The surface this binder covers is a stretch of strands and loops on Ribonuclease P protein component 4 from Methanocella. It offers an exposed leucine, a loop with backbone groups free for hydrogen bonding, and nearby arginines.

The target: MKGKSKKGRDQRSFNVDLANQRIERLFEMAAEVYPERPDLADRYVDIARRISMRHRVSIPRELKRNVCKDCYAYLRPGSNARVRADGHNVVITCLKCGGVRRYPYK

The starting nanobody: QVQLVESGGGLVQAGGTLKLSCAASGSISDFYFMAWYRQAPGKQRELVASILSYGSTYYADSVKGRFTISKDNAENTLYLRMNSLKPEDTAVYYCKASRELDGRPYKYWGQGTQVTVSS

The two are predicted to dock like this:
């Protein structure tokens, strides 16, 4: 149930919006630093995951594909992750830990 | 129950070459992921190189161009050829393999082999 169009009225709505903005910014920063500082990219993703848990907001699905579900490394396709199609699925394999996840097409 | 046993470690001079082997007790063609990791004293275990069942490889920046990962499905063995060794490569090297059974991932580790590079 969405609140009314009053900006800033619902404290939960405001906190969720701020958390989402921070999560998105952290993933942007991770992508930017990854080529030179993959360790820093991993830290940014860790912070984003902690924000997601604290405020109980989901990381957007498109961004979840950039995080290994097993070792939580930031994943860059073509570098430390392999992406392939398998029938009706997108298959992502983390080359750092071997974690594999399948995501269906629409 | 797959057992992985590493061999080929030892003491070598800087600039030297070693070839590590990881023998599996079963068929390695079933593993979608095999890899070498290493751990130096006081440091975290780090990936050295990995290979997927279809041949894609990945190397840590610190070993790229010097190390080569390969496997032999007929001999059920994973290899790491290490050229131009440096004292910084001194560590215990571990073999890892992963497979899926009934949609569930299973991981297997070897006990490790010591590599010591003297200057």
């Amino acid at each position: 149930m969405k609140g009314k169009s009053k900006k800033g009225r619902d404290q939960r709505s405001f906190n969720v919006d701020l958390a989402n903005q921070r999560i998105e910014r952290l993933f942007e920063m991770a992508a930017e630093v990854y080529p030179e500082r993959p360790d820093l990219a991993d830290r940014y993703v860790d912070i984003a995951r902690r924000i997601s848990m604290r405020h109980r907001v989901s990381i957007p699905r498109e961004l979840k594909r950039n995080v290994c579900k097993d070792c939580y490394a930031y994943l860059r396709p073509g570098s430390n992750a392999r992406v392939r199609a398998d029938g009706h699925n997108v298959v992502i394999t983390c080359l750092k830990c071997g974690g594999v996840r399948r995501y269906p097409y629409k | 129950q797959v057992q992985l046993v590493e061999s080929g470690g030892g003491l070598v001079q800087a600039g030297g070459t070693l070839k590590l082997s990881c023998a599996a007790s079963g068929s390695i063609s079933d593993f979608y992921f095999m890899a070498w990791y290493r751990q130096a004293p006081g440091k975290q275990r780090e990936l050295v190189a990995s290979i997927l069942s279809y041949g894609s490889t990945y190397y840590a920046d610190s070993v790229k161009g010097r190390f080569t990962i390969s496997k032999d499905n007929a001999e059920n063995t994973l290899y790491l050829r290490m050229n131009s060794l440096k004292p910084e490569d001194t560590a215990v090297y571990y073999c890892k393999a992963s497979r899926e059974l009934d949609g569930r991932p299973y991981k297997y580790w070897g006990q490790g082999t010591q590599v010591t590079v003297s200057s």

Numbering runs sequentially along each chain, without an antibody scheme. All structures and effects here come from computation, and none has been measured.

At the start, the binder's F33, L52 and Y58 gather around the target's L95. Its S50, Y37, K96 and Y32 hydrogen-bond to the backbone of target residues L95, K96, C97 and G98, respectively. Changes are always to the binder, and each mutant is compared with the working design, the best so far.

Under S to Y at position 50, L to N at 52 and Y to D at 58, predicted binding is worse. These CDR2 residues all met the target's L95, and polar replacements at 52 and 58 probably suit it poorly. The mutant cannot be placed reliably, so its contacts are unknown.

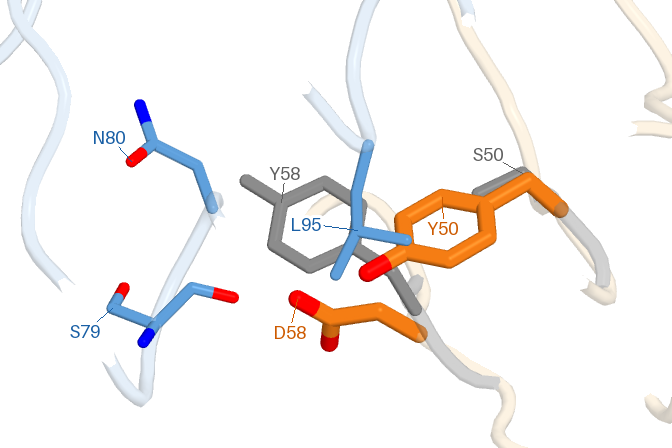
Y to D at 58 and S to Y at 50, overlaid on the earlier pose near target S79, N80 and L95, with old side chains gray, new ones orange and the target blue. In every panel, a dashed line is a polar contact in that particular model; the text follows the consensus of the predictions, so the two can differ.

With F to Q at position 33, S to Y at 56 and S to L at 98, predicted binding goes down. Positions 56 and 98 contributed little contact, but F33 lay against the target's L95, C97 and G98. Losing that CDR1 ring is a plausible cause, though no dependable pose emerges.

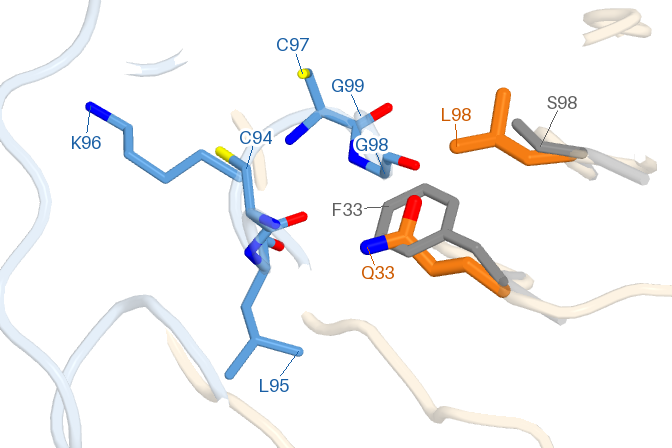
F to Q at 33 and S to L at 98, overlaid on the earlier pose beside target C94 to G99.

Computed affinity following S to F at position 56, Y to L at 58 and K to N at 96 turns out lower. The pose is again uncertain. Leucine may cover less of the target than tyrosine did, and asparagine may be too short to reach the C97 backbone.

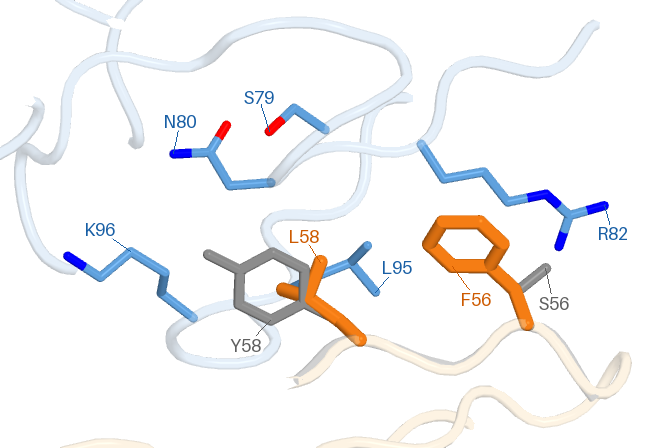
Y to L at 58 and S to F at 56, overlaid on the earlier pose near target N80, R82 and L95.

Under S to D at position 53, D to E at 102 and P to Q at 105, predicted binding is far better. None of the old residues held a steady contact. Now D53 in CDR2 forms a salt bridge with the target's R82, while in CDR3, Q105 grazes V100 and E102 stays free. The charge pair is the likeliest explanation, though it is not tested alone. This becomes the working design.

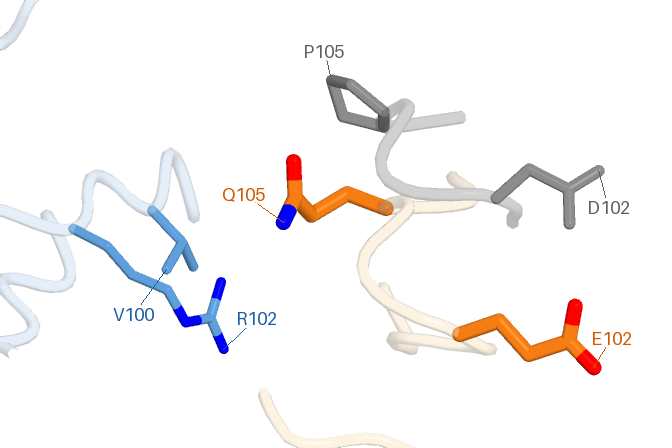
P to Q at 105 and D to E at 102, with target V100 and R102.

What happens with Y to H at position 32 and S to T at 56 is that modelled binding goes up. Histidine keeps the hydrogen bond to the target's G98 and the contact with V100, but lets go of T93. Threonine's extra methyl may explain its firmer contact with L95, and F33 now also meets target K96. Both changes are carried forward.

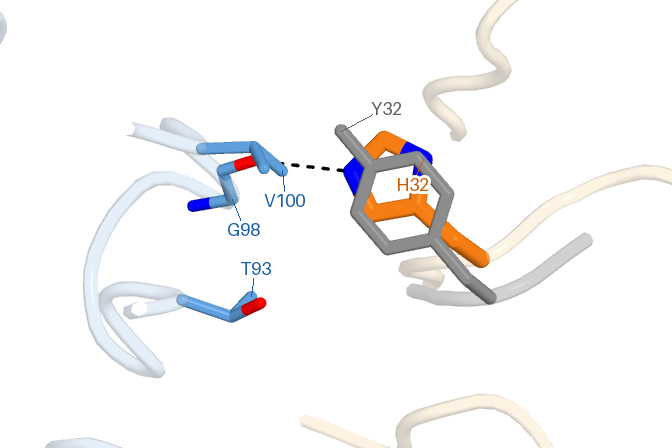
Y to H at 32, with target T93, G98 and V100.

Predicted affinity following F to D at position 33 and K to F at 96 turns out much lower. No reliable pose is found. Aspartate puts a charge where a ring covered the target loop, and phenylalanine's side chain cannot donate a hydrogen bond to C97.

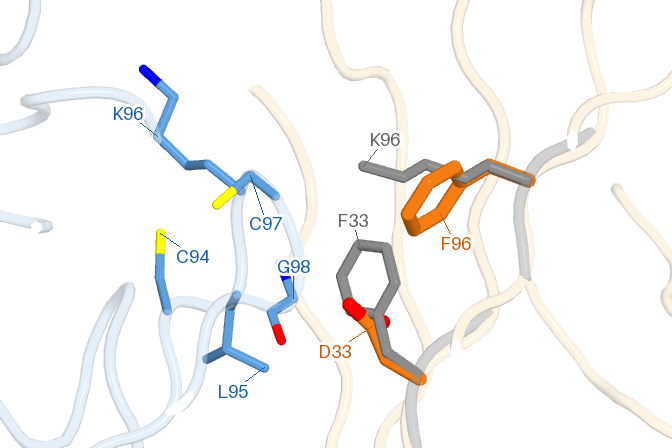
F to D at 33 and K to F at 96, overlaid on the earlier pose beside target C94 to G98.

Under Y to Q at position 54, Y to S at 58 and Q to T at 105, computed binding is far worse. Q54 gains a hydrogen bond to the target's R82, but S58 touches only L95, where tyrosine also reached S79, N80 and K96. T105 loses a backbone bond that glutamine makes to V100 in the working design, and binder L47 and T56 lose contacts too. One new bond apparently cannot repay all that.

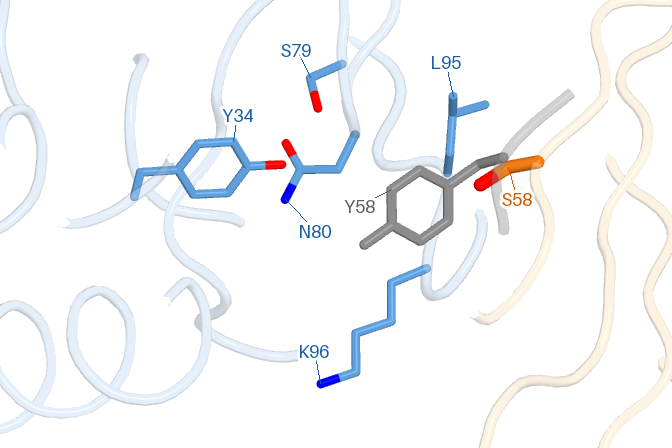
Y to S at 58, with target S79, N80, L95 and K96.

With T to Q at position 56, E to Y at 100 and Q to Y at 105, predicted binding drops. Q56 shifts from the target's L95 to R82. Y100 still lies against V100 but lacks the salt bridge to R102, and Y105 trades its V100 backbone bond for a light touch on G98 and G99. The lost polar contacts may add up.

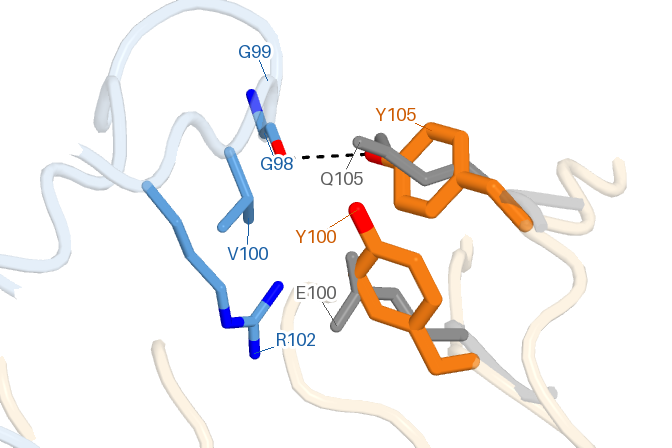
E to Y at 100 and Q to Y at 105, with target G98, G99, V100 and R102.

Modelled affinity following Y to W at position 54, Y to L at 58 and Q to W at 105 turns out far lower. The tryptophans may crowd the interface while leucine gives up tyrosine's breadth, but the pose is too uncertain to tell.

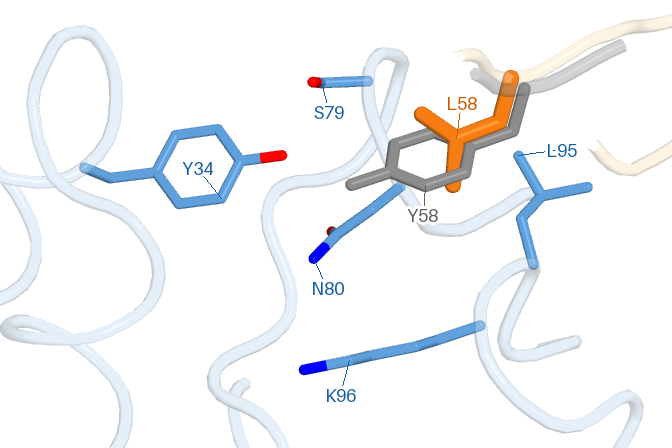
Y to L at 58, with target S79, N80, L95 and K96.

Under F to Y at position 33, Y to F at 54 and Y to V at 58, predicted binding is much worse. Y33 keeps the ring's contacts and adds a bond to the target's K96 backbone, while F54 still just brushes R82 and R84. Elsewhere, binder K107 pairs with D70 and Q105 settles against G99 and V100. Yet V58 retains only L95, which T56 leaves, suggesting that these losses outweigh the gains.

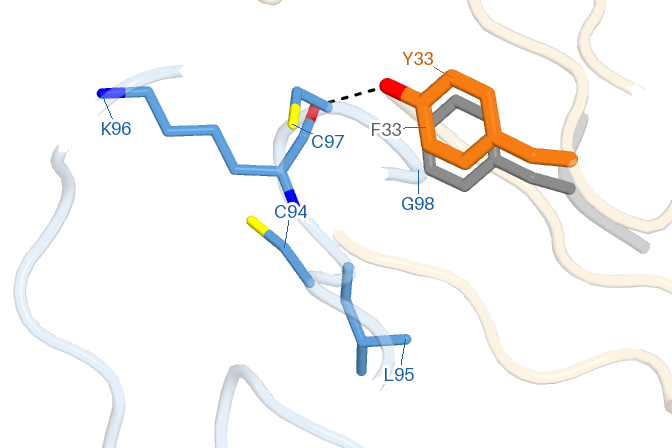
F to Y at 33, with target C94 to G98.

What happens with D to Q at position 53, Y to E at 54 and E to Y at 100 is that computed binding rises. The salt bridge to the target's R82 passes from position 53 to E54. Y100 stays against V100 without bridging to R102, and H32, T56 and Q105 each lose a contact. Glutamate at 54 may meet the arginine more comfortably, but the contacts alone do not explain the gain. This mutant becomes the working design.

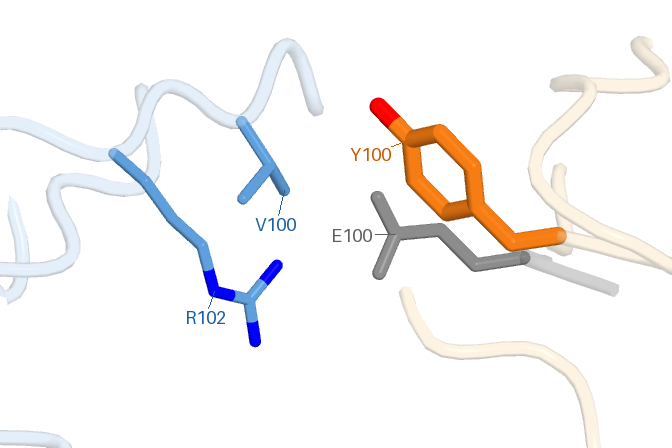
E to Y at 100, with target V100 and R102.

Predicted affinity following S to D at position 50, E to S at 54 and T to H at 56 turns out far lower. There is no trustworthy pose. Chemically, the mutant removes the acid paired with the target's R82 and puts a charge where a hydroxyl bonded to the L95 backbone, and either could hurt.

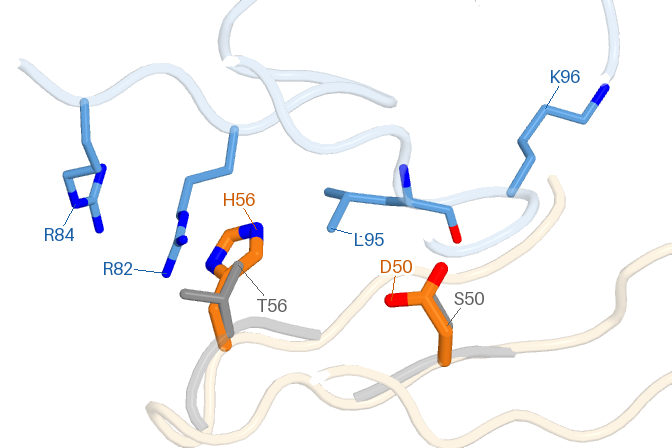
S to D at 50 and T to H at 56, overlaid on the earlier pose near target R82, R84 and L95.

Under T to W at position 56, Y to Q at 58 and Q to R at 105, modelled binding is worse. W56 spreads over the target's G78, R82 and L95, and R105 pairs with D70 and bonds to the C97 backbone. Q58, however, keeps N80 and L95 while losing S79 and K96. Again, new contacts do not seem to make up for the tyrosine.

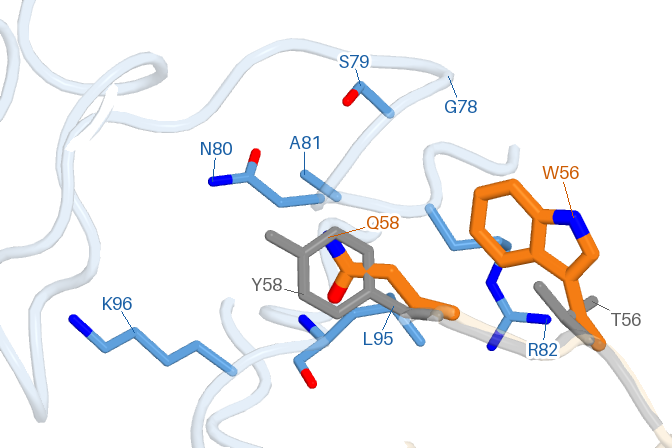
Y to Q at 58 and T to W at 56, with target G78 to R82, L95 and K96.

With F to S at position 33 and S to T at 50, predicted binding falls sharply. The mutant has no convincing placement. Serine cannot cover the target loop as the ring did, and threonine keeps a hydroxyl but may be cramped beside L95.

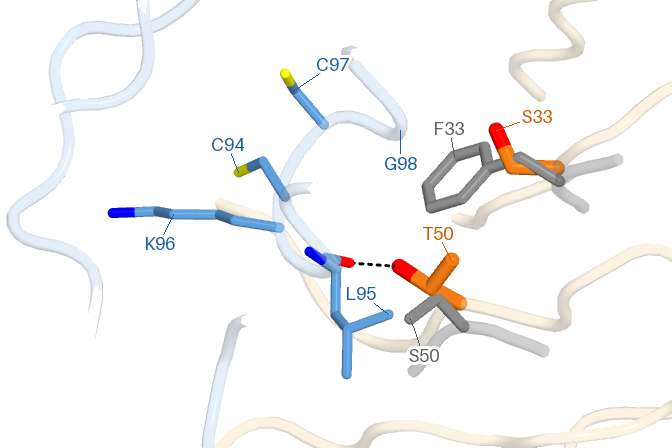
F to S at 33 and S to T at 50, overlaid on the earlier pose beside target C94 to G98.

Computed affinity following L to N at position 52 and Y to G at 100 turns out much lower. Leucine sat against the target's R82, T93 and L95, whereas asparagine only skims R82. Glycine abandons V100. Binder H32 regains V100 and E102 reaches R101 and R102, but the lost nonpolar contact probably matters more.

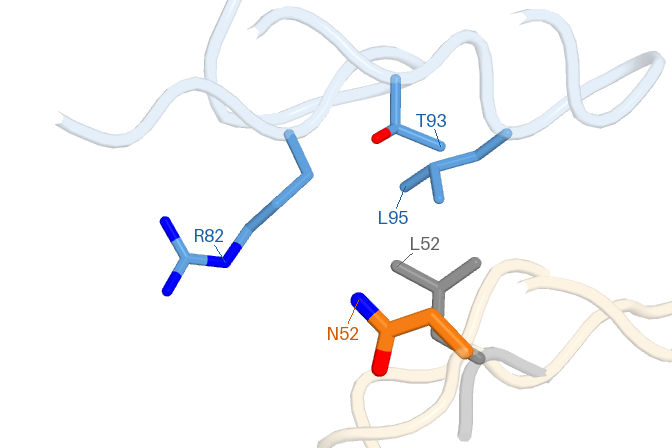
L to N at 52, with target R82, T93 and L95.

Under F to W at position 33, T to L at 56 and Y to Q at 58, predicted binding is far worse. W33 keeps the loop contacts and bonds to the target's L95 backbone, and L56 rests on R82. But Q58 again covers less than tyrosine, and the binder's K96 loses its bond to C97, perhaps displaced by the larger ring at 33.

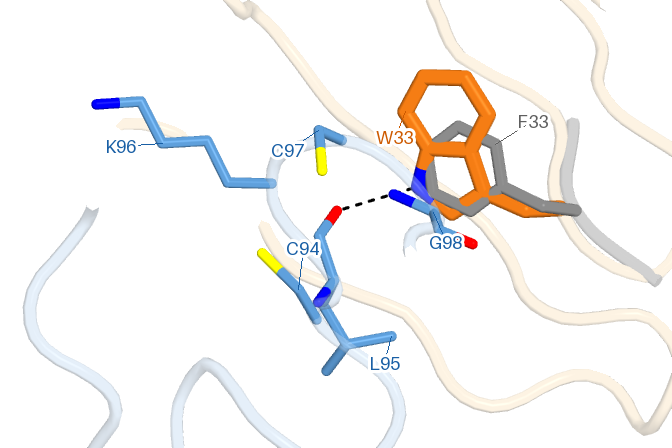
F to W at 33, with target C94 to G98.

The best design overall carries H32, Q53, E54, T56, Y100, E102 and Q105. It is predicted to bind far better than the start, with a confidently modelled interface.

Its sequence: QVQLVESGGGLVQAGGTLKLSCAASGSISDFHFMAWYRQAPGKQRELVASILQEGTTYYADSVKGRFTISKDNAENTLYLRMNSLKPEDTAVYYCKASRYLEGRQYKYWGQGTQVTVSS

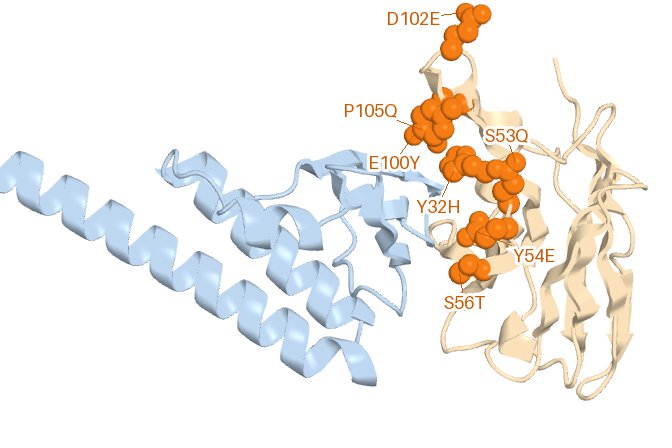
The final complex, with the target pale blue, the binder pale orange and side chains that differ from the start as orange spheres.

The predictions favor a binder that surrounds the target's L95 with an aromatic ring at 33, leucine at 52 and tyrosine at 58. They also favor hydrogen bonds to the loop's backbone from the binder's H32, Y37, a small S50 and a long K96, with framework L47 against the target's K96. Beside this core, the better designs offer R82 an acid, from 53 or 54, and the best keeps a tyrosine at 100 against V100.

What they disfavor is shrinking the core side chains or making them charged or more polar. Every mutant that replaces Y58, F33, S50, L52 or the binder's K96 fares worse, even when it gains contacts elsewhere. Since the changes always come in groups, that is a consistent pattern rather than a verdict on any single substitution.